Biochemist: A loop phenylalanine, flanked by a proline and an aspartate, stands out in this site on a bacterial nucleotidyltransferase family protein.

The target's sequence is: MRYLFIGKSGAILLGFPDTTQDADLFVEKDAANARALVHALRSLGFRLTGTEAEEIERGKDFVQLRNGPFDLDLVFAPDGIERFEDAWRRRVMVEGFPVCHLDDIIASKEAARRAKDLESLPRLRAFRDYWRSHRREP

The starting 92-residue minibinder is: DKAEEAEKILKYHKKKWSNSDSPFEISKKFRKKVAKLLRKFIKEVNKKLGGKGFDKLSKEEKKKLLRELVKHNRIYLIKVFKYIKLIFKKFQ

Backbone model:
Amino acid sequence: MRYLFIGKSGAILLGFPDTTQDADLFVEKDAANARALVHALRSLGFRLTGTEAEEIERGKDFVQLRNGPFDLDLVFAPDGIERFEDAWRRRVMVEGFPVCHLDDIIASKEAARRAKDLESLPRLRAFRDYWRSHRREP
Amino acid sequence: DKAEEAEKILKYHKKKWSNSDSPFEISKKFRKKVAKLLRKFIKEVNKKLGGKGFDKLSKEEKKKLLRELVKHNRIYLIKVFKYIKLIFKKFQ
Repeated sequence: MRYLFIGKSGAILLGFPDTTQDADLFVEKDAANARALVHALRSLGFRLTGTEAEEIERGKDFVQLRNGPFDLDLVFAPDGIERFEDAWRRRVMVEGFPVCHLDDIIASKEAARRAKDLESLPRLRAFRDYWRSHRREP
Repeated sequence: DKAEEAEKILKYHKKKWSNSDSPFEISKKFRKKVAKLLRKFIKEVNKKLGGKGFDKLSKEEKKKLLRELVKHNRIYLIKVFKYIKLIFKKFQ
């Protein structure tokens, strides 16, 4: 099962000068391995409800986990990104962590239009302009 | 605004550490490391505030404090990301 860091936590890995409490993961939908993911999360300290486990197993678009060692957002179908494979191909590796390209992070926030996403978008767009001009990935 | 967000992050981690009931050694070890980094950061913030309220700091002092917070938050996030990497390694 493949995954990509997305959201503000992904942007921070790319160099975005901000802070967050949440880790955000774009997770590939994989029905065969979904139960294994539930077991792995529980074994590592997440107290999943029956509802949360069922949502993860069926790959609900967005699952927020708040009953673990840290806050974790599982995103199986982020708005603004059509296919996981496309985001996977554009991924940026940072210190061994697979991260969504900055364009994909911004697109997902633009499409979601949540209050927290809209709050960070102007700064993310400015960071993208800087990033494109100064620190292109090899 | 970033200083306010930093205080929220610090309060969140304090709450998580005091209220977390994890049966796994990795979670306890990870929590201890993050708590140590946060205590160090809180000590540095209190030292820089030195009897001043945050609102009374100069623009330049606020900027320096925010840069330190971003640095410490990145260190925290990398430790979280290593934990996430372990989650996905366990069934790969």

How do they meet?

Structural biologist: The binder's third helix lies across that residue, target Phe70, and a neighbouring hydrophobic surface, while its first helix reaches target Gln21 and Asp71. All structures and binding effects here are model predictions, so experiments might show something different.

Biochemist: The first step is V70F, where binder Val70 touches target Pro17 and Asp18. If that is the only difference, does binding stay the same?

Structural biologist: No, predicted binding increases, making this the best design so far. The ring keeps both neighbours and adds target Thr19, probably covering that loop more fully than valine can.

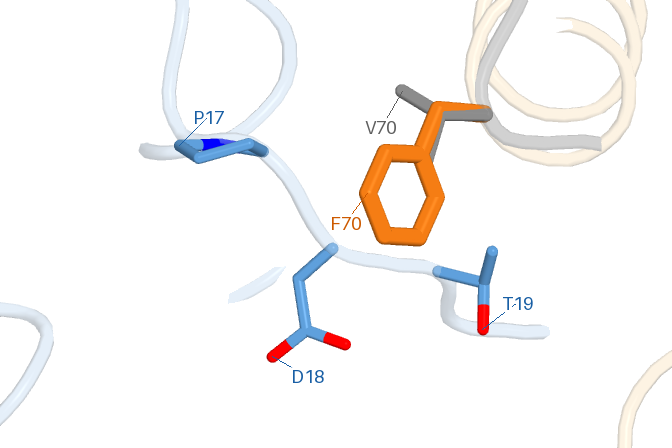
V70F is shown with the old side chain gray, the new one orange, and target Pro17, Asp18 and Thr19 blue. Throughout, dashed lines are the polar contacts of just the one model drawn; the description keeps to bonds found in a majority of the models.

Biochemist: With V70F kept, next is R74N+L86I+F91W. Binder Arg74 bonds to target Glu95 and the Leu13 backbone, Leu86 grazes target Leu44, and Phe91 rests against target Met1, Asn33, Ala36 and Leu37. How does this compare?

Structural biologist: It is predicted to bind far worse, with no reliable placement on the target. Losing the arginine's salt bridge or fitting in a bulkier ring could be responsible, but the mutations cannot be separated.

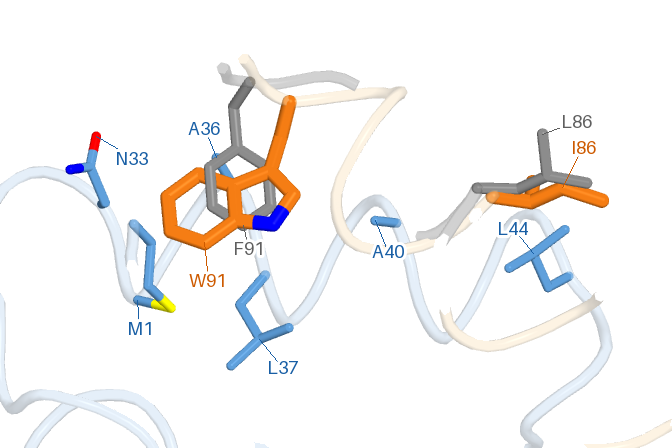
F91W and L86I are shown with target Met1, Ala36, Leu37 and Leu44.

Biochemist: Should we expect improvement from Y12F+I26L+F70M? Binder Tyr12 touches target Gln21 and bonds to the Asp71 backbone, Ile26 meets target Leu44, and the binder's Phe70 covers target Pro17 to Thr19.

Structural biologist: No, expect a decline. Methionine keeps the loop contacts, but binder Phe12 and Leu26 have no lasting partners. The missing tyrosine hydroxyl may loosen the first helix, though that change is not isolated.

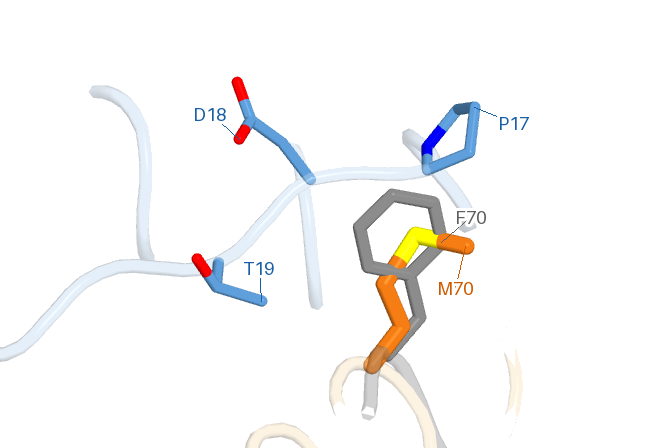
F70M is shown beside target Pro17, Asp18 and Thr19.

Biochemist: Y12T+K16T+K85Y also replaces that tyrosine. Binder Lys16 pairs with target Asp71 and bonds to the Arg66 and Gly68 backbones, while binder Lys85 touches target Phe97. Would binding be unchanged?

Structural biologist: No, it is predicted to fall sharply, and no dependable complex emerges. Threonines are probably too short to preserve the polar network around target Asp71, although K85Y may contribute.

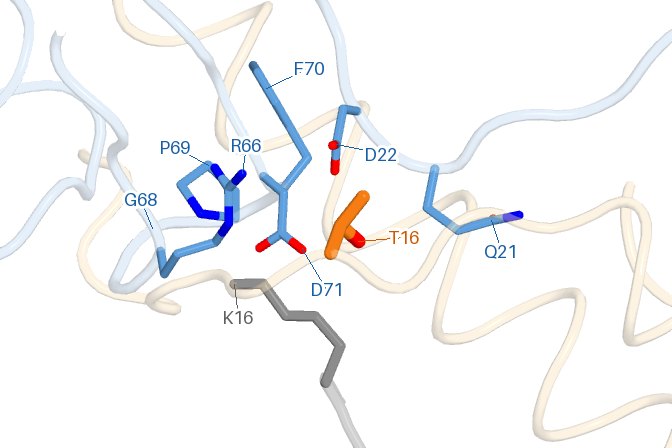
K16T, with the variant laid onto the earlier pose, appears near target Arg66, Gly68 and Asp71.

Biochemist: Binder Ile78 sits against target Leu13 and Phe97. Following I78H, how does the binder compare with the best design so far?

Structural biologist: Modelled binding is far worse, and the binder's position becomes uncertain. A polar imidazole probably suits these greasy neighbours poorly, since burying it leaves its nitrogens short of hydrogen-bond partners.

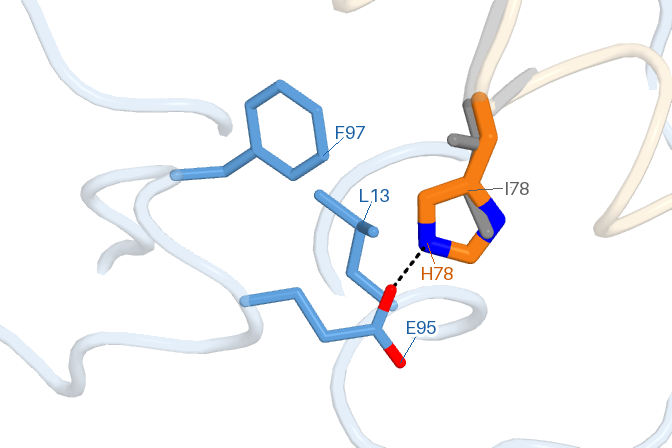
I78H is shown with target Leu13, Glu95 and Phe97.

Biochemist: Binder His13 only brushes target Gln21. Should H13L improve things?

Structural biologist: No, a decline is expected. Leucine makes no stable contact. So faint an original contact explains little, though histidine offers hydrogen bonding that leucine cannot.

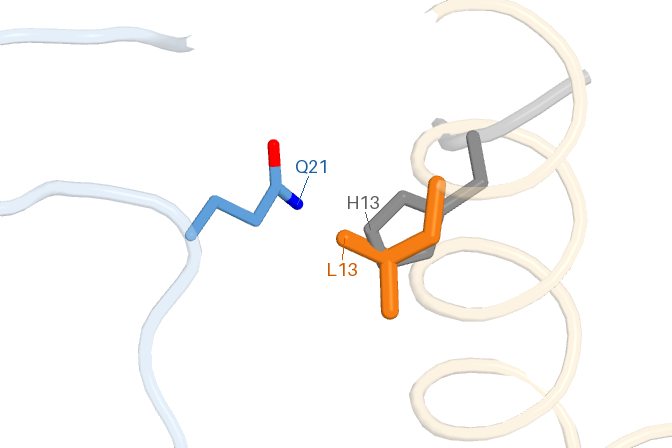
H13L is shown beside target Gln21.

Biochemist: In S22T+N73S+F91N, binder Ser22 grazes target Gly45, Asn73 touches target Thr19 and bonds to the Thr20 backbone, and binder Phe91 covers the patch around target Leu37. Would binding hold steady?

Structural biologist: No, the prediction is a large drop, without a trustworthy bound arrangement. Trading an aromatic ring for a small amide plausibly costs hydrophobic contact, but this step cannot assign blame.

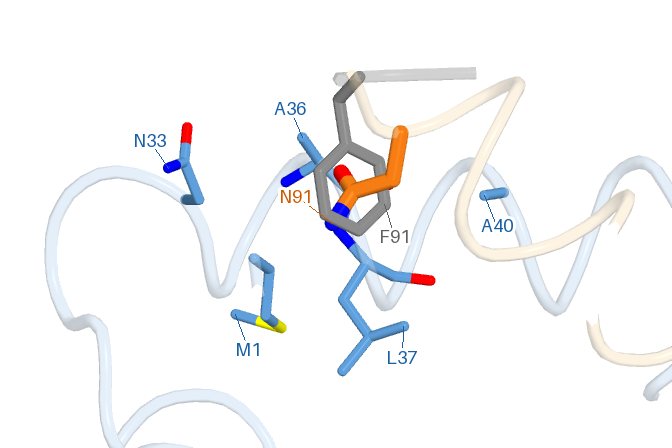
F91N is shown with target Met1, Asn33, Ala36 and Leu37.

Biochemist: Binder Lys62, in the third helix, has no regular target partner. How does binding compare after K62Q?

Structural biologist: It is predicted to be comparable. Glutamine also stays clear of the target, which likely explains the indifference. The best design so far still carries only V70F.

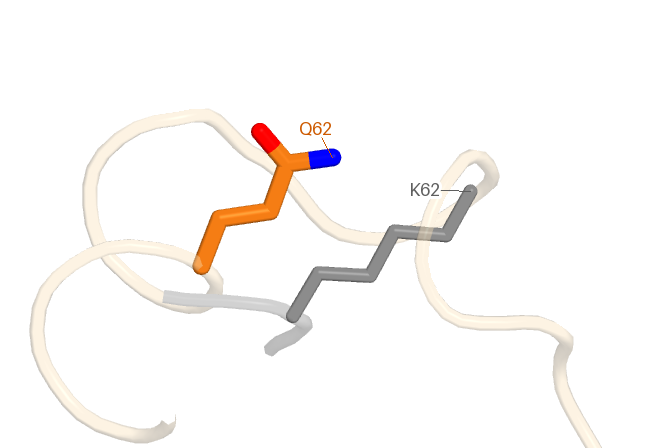
K62Q is shown with no target residue close enough to draw.

Biochemist: Should we expect a gain from N73D, at the binder asparagine that bonds to the target's Thr20 backbone?

Structural biologist: No, expect a steep decline, with no credible placement. Aspartate has nearly the same shape, but its side chain cannot donate a hydrogen bond and brings negative charge near target Asp18. Either could hurt.

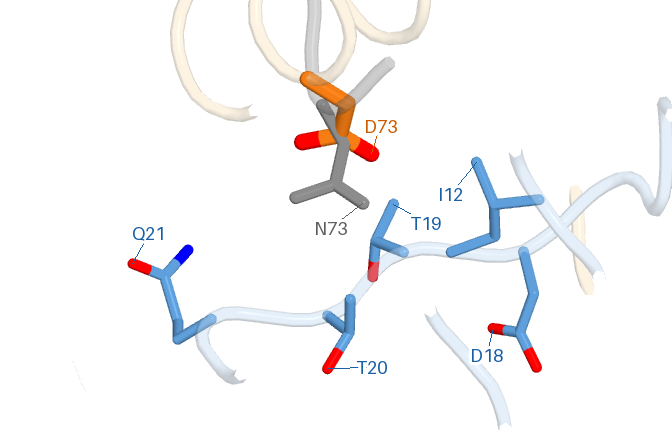
N73D is shown with target Asp18, Thr19 and Thr20.

Biochemist: Binder Phe88 nestles among target Met1, Tyr3, Leu25, Val27 and Leu37. With F88Q as the only difference, would binding remain the same?

Structural biologist: No, computed binding decreases greatly, and the complex is no longer well defined. This hydrophobic pocket probably needs a large nonpolar occupant, and glutamine is both smaller and polar.

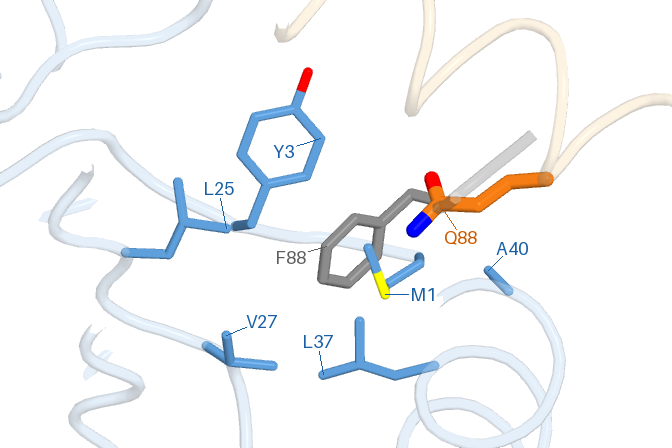
F88Q is shown among target Met1, Tyr3, Leu25, Val27 and Leu37.

Biochemist: Next is S18E+S20F+F91Y. Neither binder serine has a steady contact, and Phe91 still lies by target Met1, Asn33, Ala36 and Leu37. How does the binder compare?

Structural biologist: It is predicted to bind far better and becomes the best design so far. Binder Phe20 reaches target Gly45 and Pro69. Tyr91 shifts to target His39, Ala40 and Ser43, hydrogen bonding to that serine, while binder Glu18 finds no partner. Elsewhere, binder His13 gains a bond to the target's Thr20 backbone. Both new rings plausibly help, but their shares are unknown.

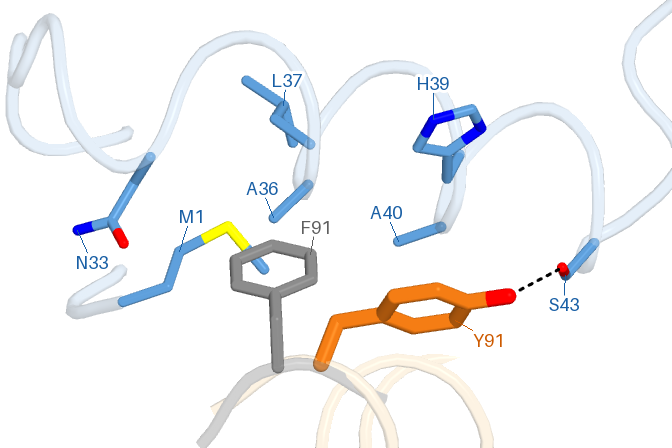
F91Y is shown with target Leu37, His39, Ala40 and Ser43.

Biochemist: With those mutations carried forward, binder Lys16 pairs with target Asp71, bonds to the Arg66 backbone and lies along target Pro69 and Phe70. Should K16Y bring improvement?

Structural biologist: No, expect a large decline. Tyrosine holds no steady contact, and binder Tyr12, His13 and Trp17 lose interactions too. The lysine's charge and reach probably secure this whole stretch of the first helix.

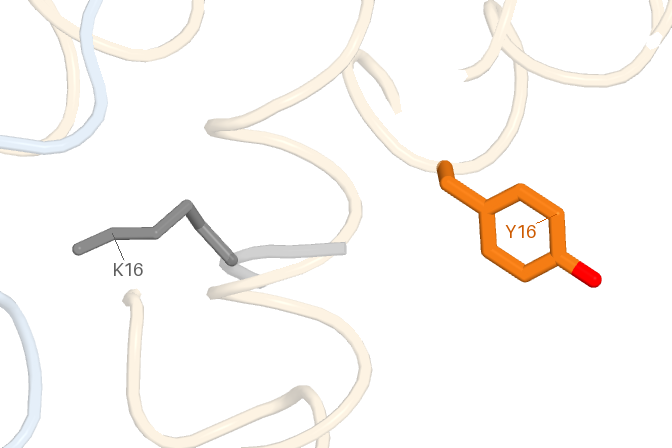
K16Y is shown with the old binder laid onto the new pose and no target residue close enough to draw.

Biochemist: Binder Phe81 contacts target Phe5, Ser9, Leu13 and Phe97. Would F81Q alone leave binding the same?

Structural biologist: Yes, about the same in the prediction, and it is not kept. Glutamine still reaches target Phe5, Leu13 and Phe97, and nearby binder residues rearrange their contacts, perhaps compensating for the ring.

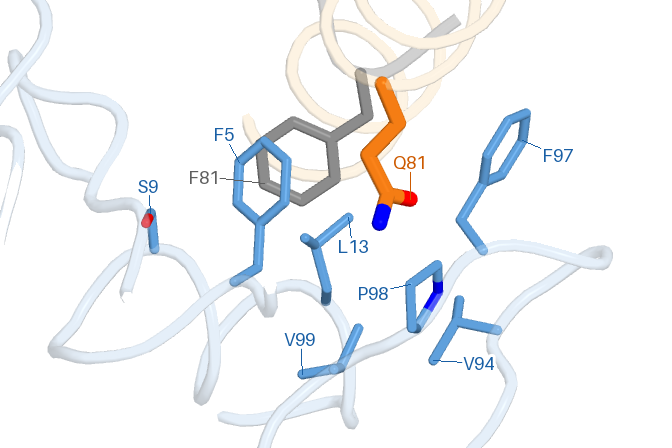
F81Q is shown with target Phe5, Ser9, Leu13 and Phe97.

Biochemist: Y76F+F81Q+I87L combines that mutation with changes at binder Tyr76, which skims target Phe70, and Ile87, which meets target Ser43 and Leu44. How does it fare?

Structural biologist: Predicted binding is far worse. Binder Phe76 still skims its neighbour and Gln81 keeps its hydrophobic partners, but Leu87 retains only target Leu44. Since F81Q alone is tolerated, the other mutations or the combination probably cause the loss. These modest contact changes hardly explain its size.

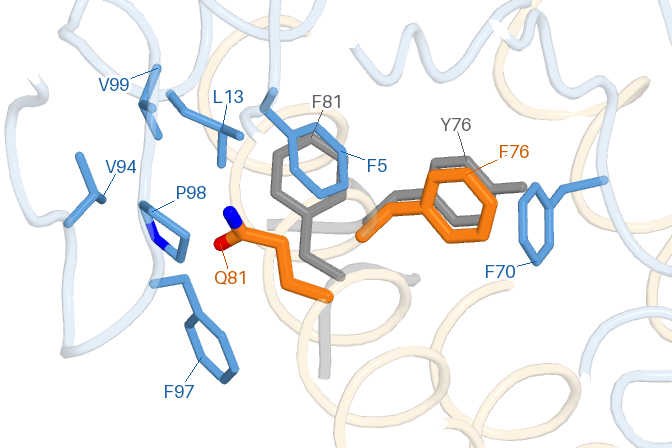
F81Q and Y76F are shown with target Phe5, Leu13, Phe70 and Phe97.

Biochemist: Binder Asn73 still touches target Thr19 and bonds to the Thr20 backbone. Should N73S by itself improve the binder?

Structural biologist: No, expect no meaningful change, so asparagine stays. Serine keeps the Thr19 contact and bonds to the target's Asp18 backbone instead. A small, neutral hydrogen-bonding group apparently suffices.

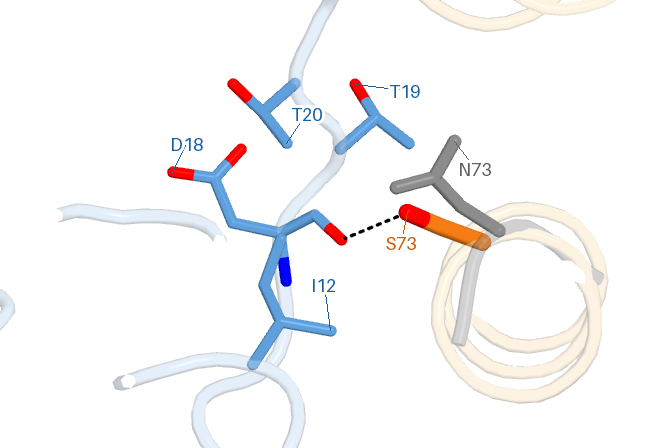
N73S is shown with target Ile12, Asp18, Thr19 and Thr20.

Biochemist: And if N73D replaces that same backbone-binding asparagine in the best design so far, does binding hold?

Structural biologist: No, it is again predicted to drop sharply, leaving no reliable pose. Given that serine is tolerated, the likely problem is a carboxylate facing the target's backbone oxygens and Asp18.

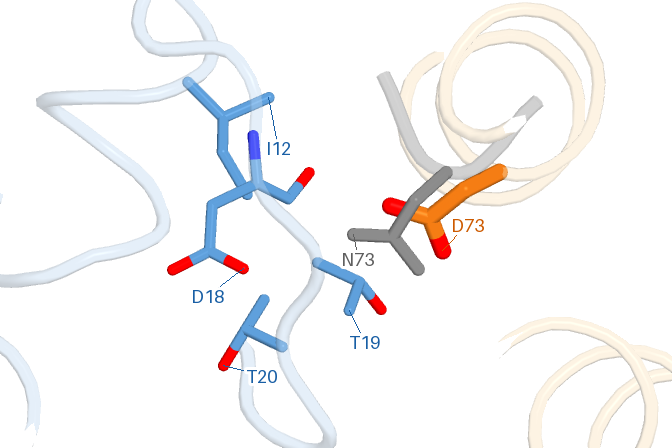
N73D is shown beside target Ile12, Asp18, Thr19 and Thr20.

Biochemist: K16Y+E44K+N73S changes the binder lysine paired with target Asp71, the asparagine beside target Thr19, and binder Glu44, which lacks a steady contact. How does that compare?

Structural biologist: It binds far worse in the model. Binder Tyr16 now touches target Gly68 and Pro69 and bonds to the Gly68 backbone, but the salt bridge is gone. Binder Ser73 touches target Thr19, and Lys44 remains unengaged. K16Y is the likeliest cause, given its effect alone.

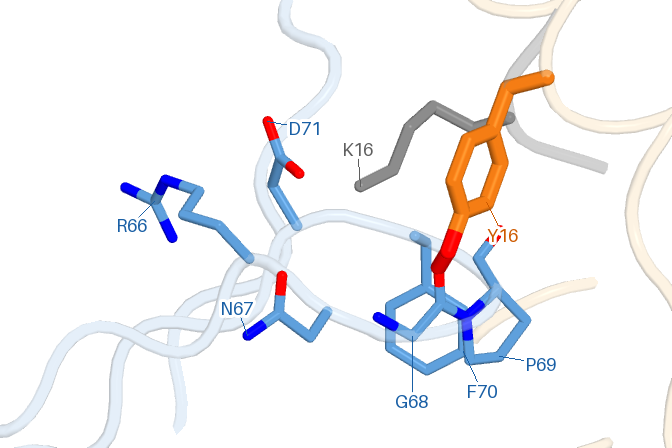
K16Y is shown with target Arg66, Gly68, Pro69 and Asp71.

Biochemist: Should W17M+K82L+Q92I help? Binder Trp17 lies against target Pro69 and Phe70, bonding to the proline's backbone. Binder Lys82 touches target Phe97, and Gln92 just reaches target Met1.

Structural biologist: No, expect a large decline. Binder Ile92 gains the patch around target Met1 and Leu37, and Leu82 keeps target Phe97, but binder Met17 disengages and its first-helix neighbours lose contacts. Losing the tryptophan may outweigh the gains, though it is not changed alone.

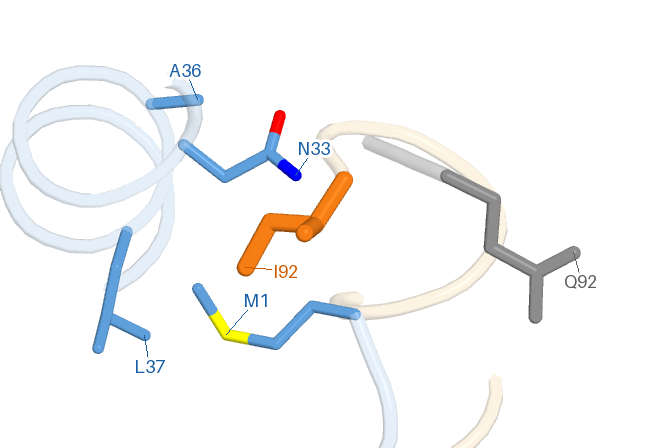
Q92I is shown with target Met1, Asn33, Ala36 and Leu37.

Biochemist: In Y76F+I84T+F88V, binder Tyr76 grazes target Phe70, Ile84 meets target Phe5, Leu44 and Phe70, and binder Phe88 fills the pocket around target Tyr3, Leu25 and Leu37. Would binding stay the same?

Structural biologist: No, it is predicted to fall steeply, with no convincing bound structure. Shrinking positions 84 and 88 probably hollows out the hydrophobic interface. That fits F88Q, although no single mutation is isolated here.

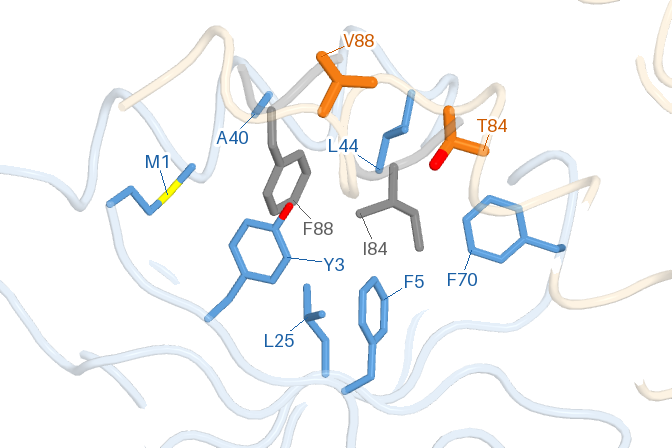
F88V and I84T, with the variant laid onto the earlier pose, appear near target Tyr3, Phe5, Leu25, Leu44 and Phe70.

Biochemist: Which design is best overall?

Structural biologist: The one carrying S18E+S20F+V70F+F91Y, which has a confidently modelled interface and is predicted to bind far better than the start.

Its sequence is: DKAEEAEKILKYHKKKWENFDSPFEISKKFRKKVAKLLRKFIKEVNKKLGGKGFDKLSKEEKKKLLRELFKHNRIYLIKVFKYIKLIFKKYQ

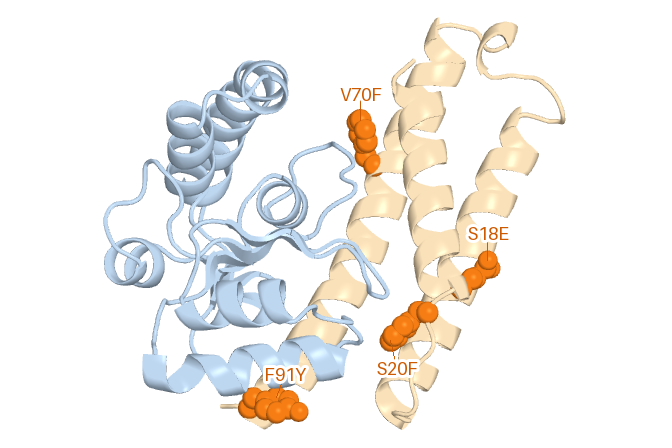
The whole final complex is shown with the target pale blue, the binder pale orange, and side chains that differ from the start as orange spheres.

Biochemist: So what does this target want from a binder?

Structural biologist: The predictions favor a hydrophobic face on the third helix, with binder Phe88 filling the pocket by target Tyr3 and Leu25, and binder Ile78 against target Leu13. Binder Ile84 and Ile87 probably support them, while position 81 accepts glutamine alone despite its greasy surroundings.

Along the target loop from Pro17 to Thr20, they favor phenylalanine over valine at binder position 70, and a neutral hydrogen bonder, asparagine or serine, at 73. On the first helix they favor His13, and Lys16 paired with target Asp71. Binder Tyr12, Trp17, Phe20, Arg74 and Tyr91 also look useful, though the evidence for them comes from combined mutations.

The predictions argue against polar replacements at binder positions 78 and 88, negative charge at 73, leucine at 13, and trading the Lys16 salt bridge for an aromatic ring.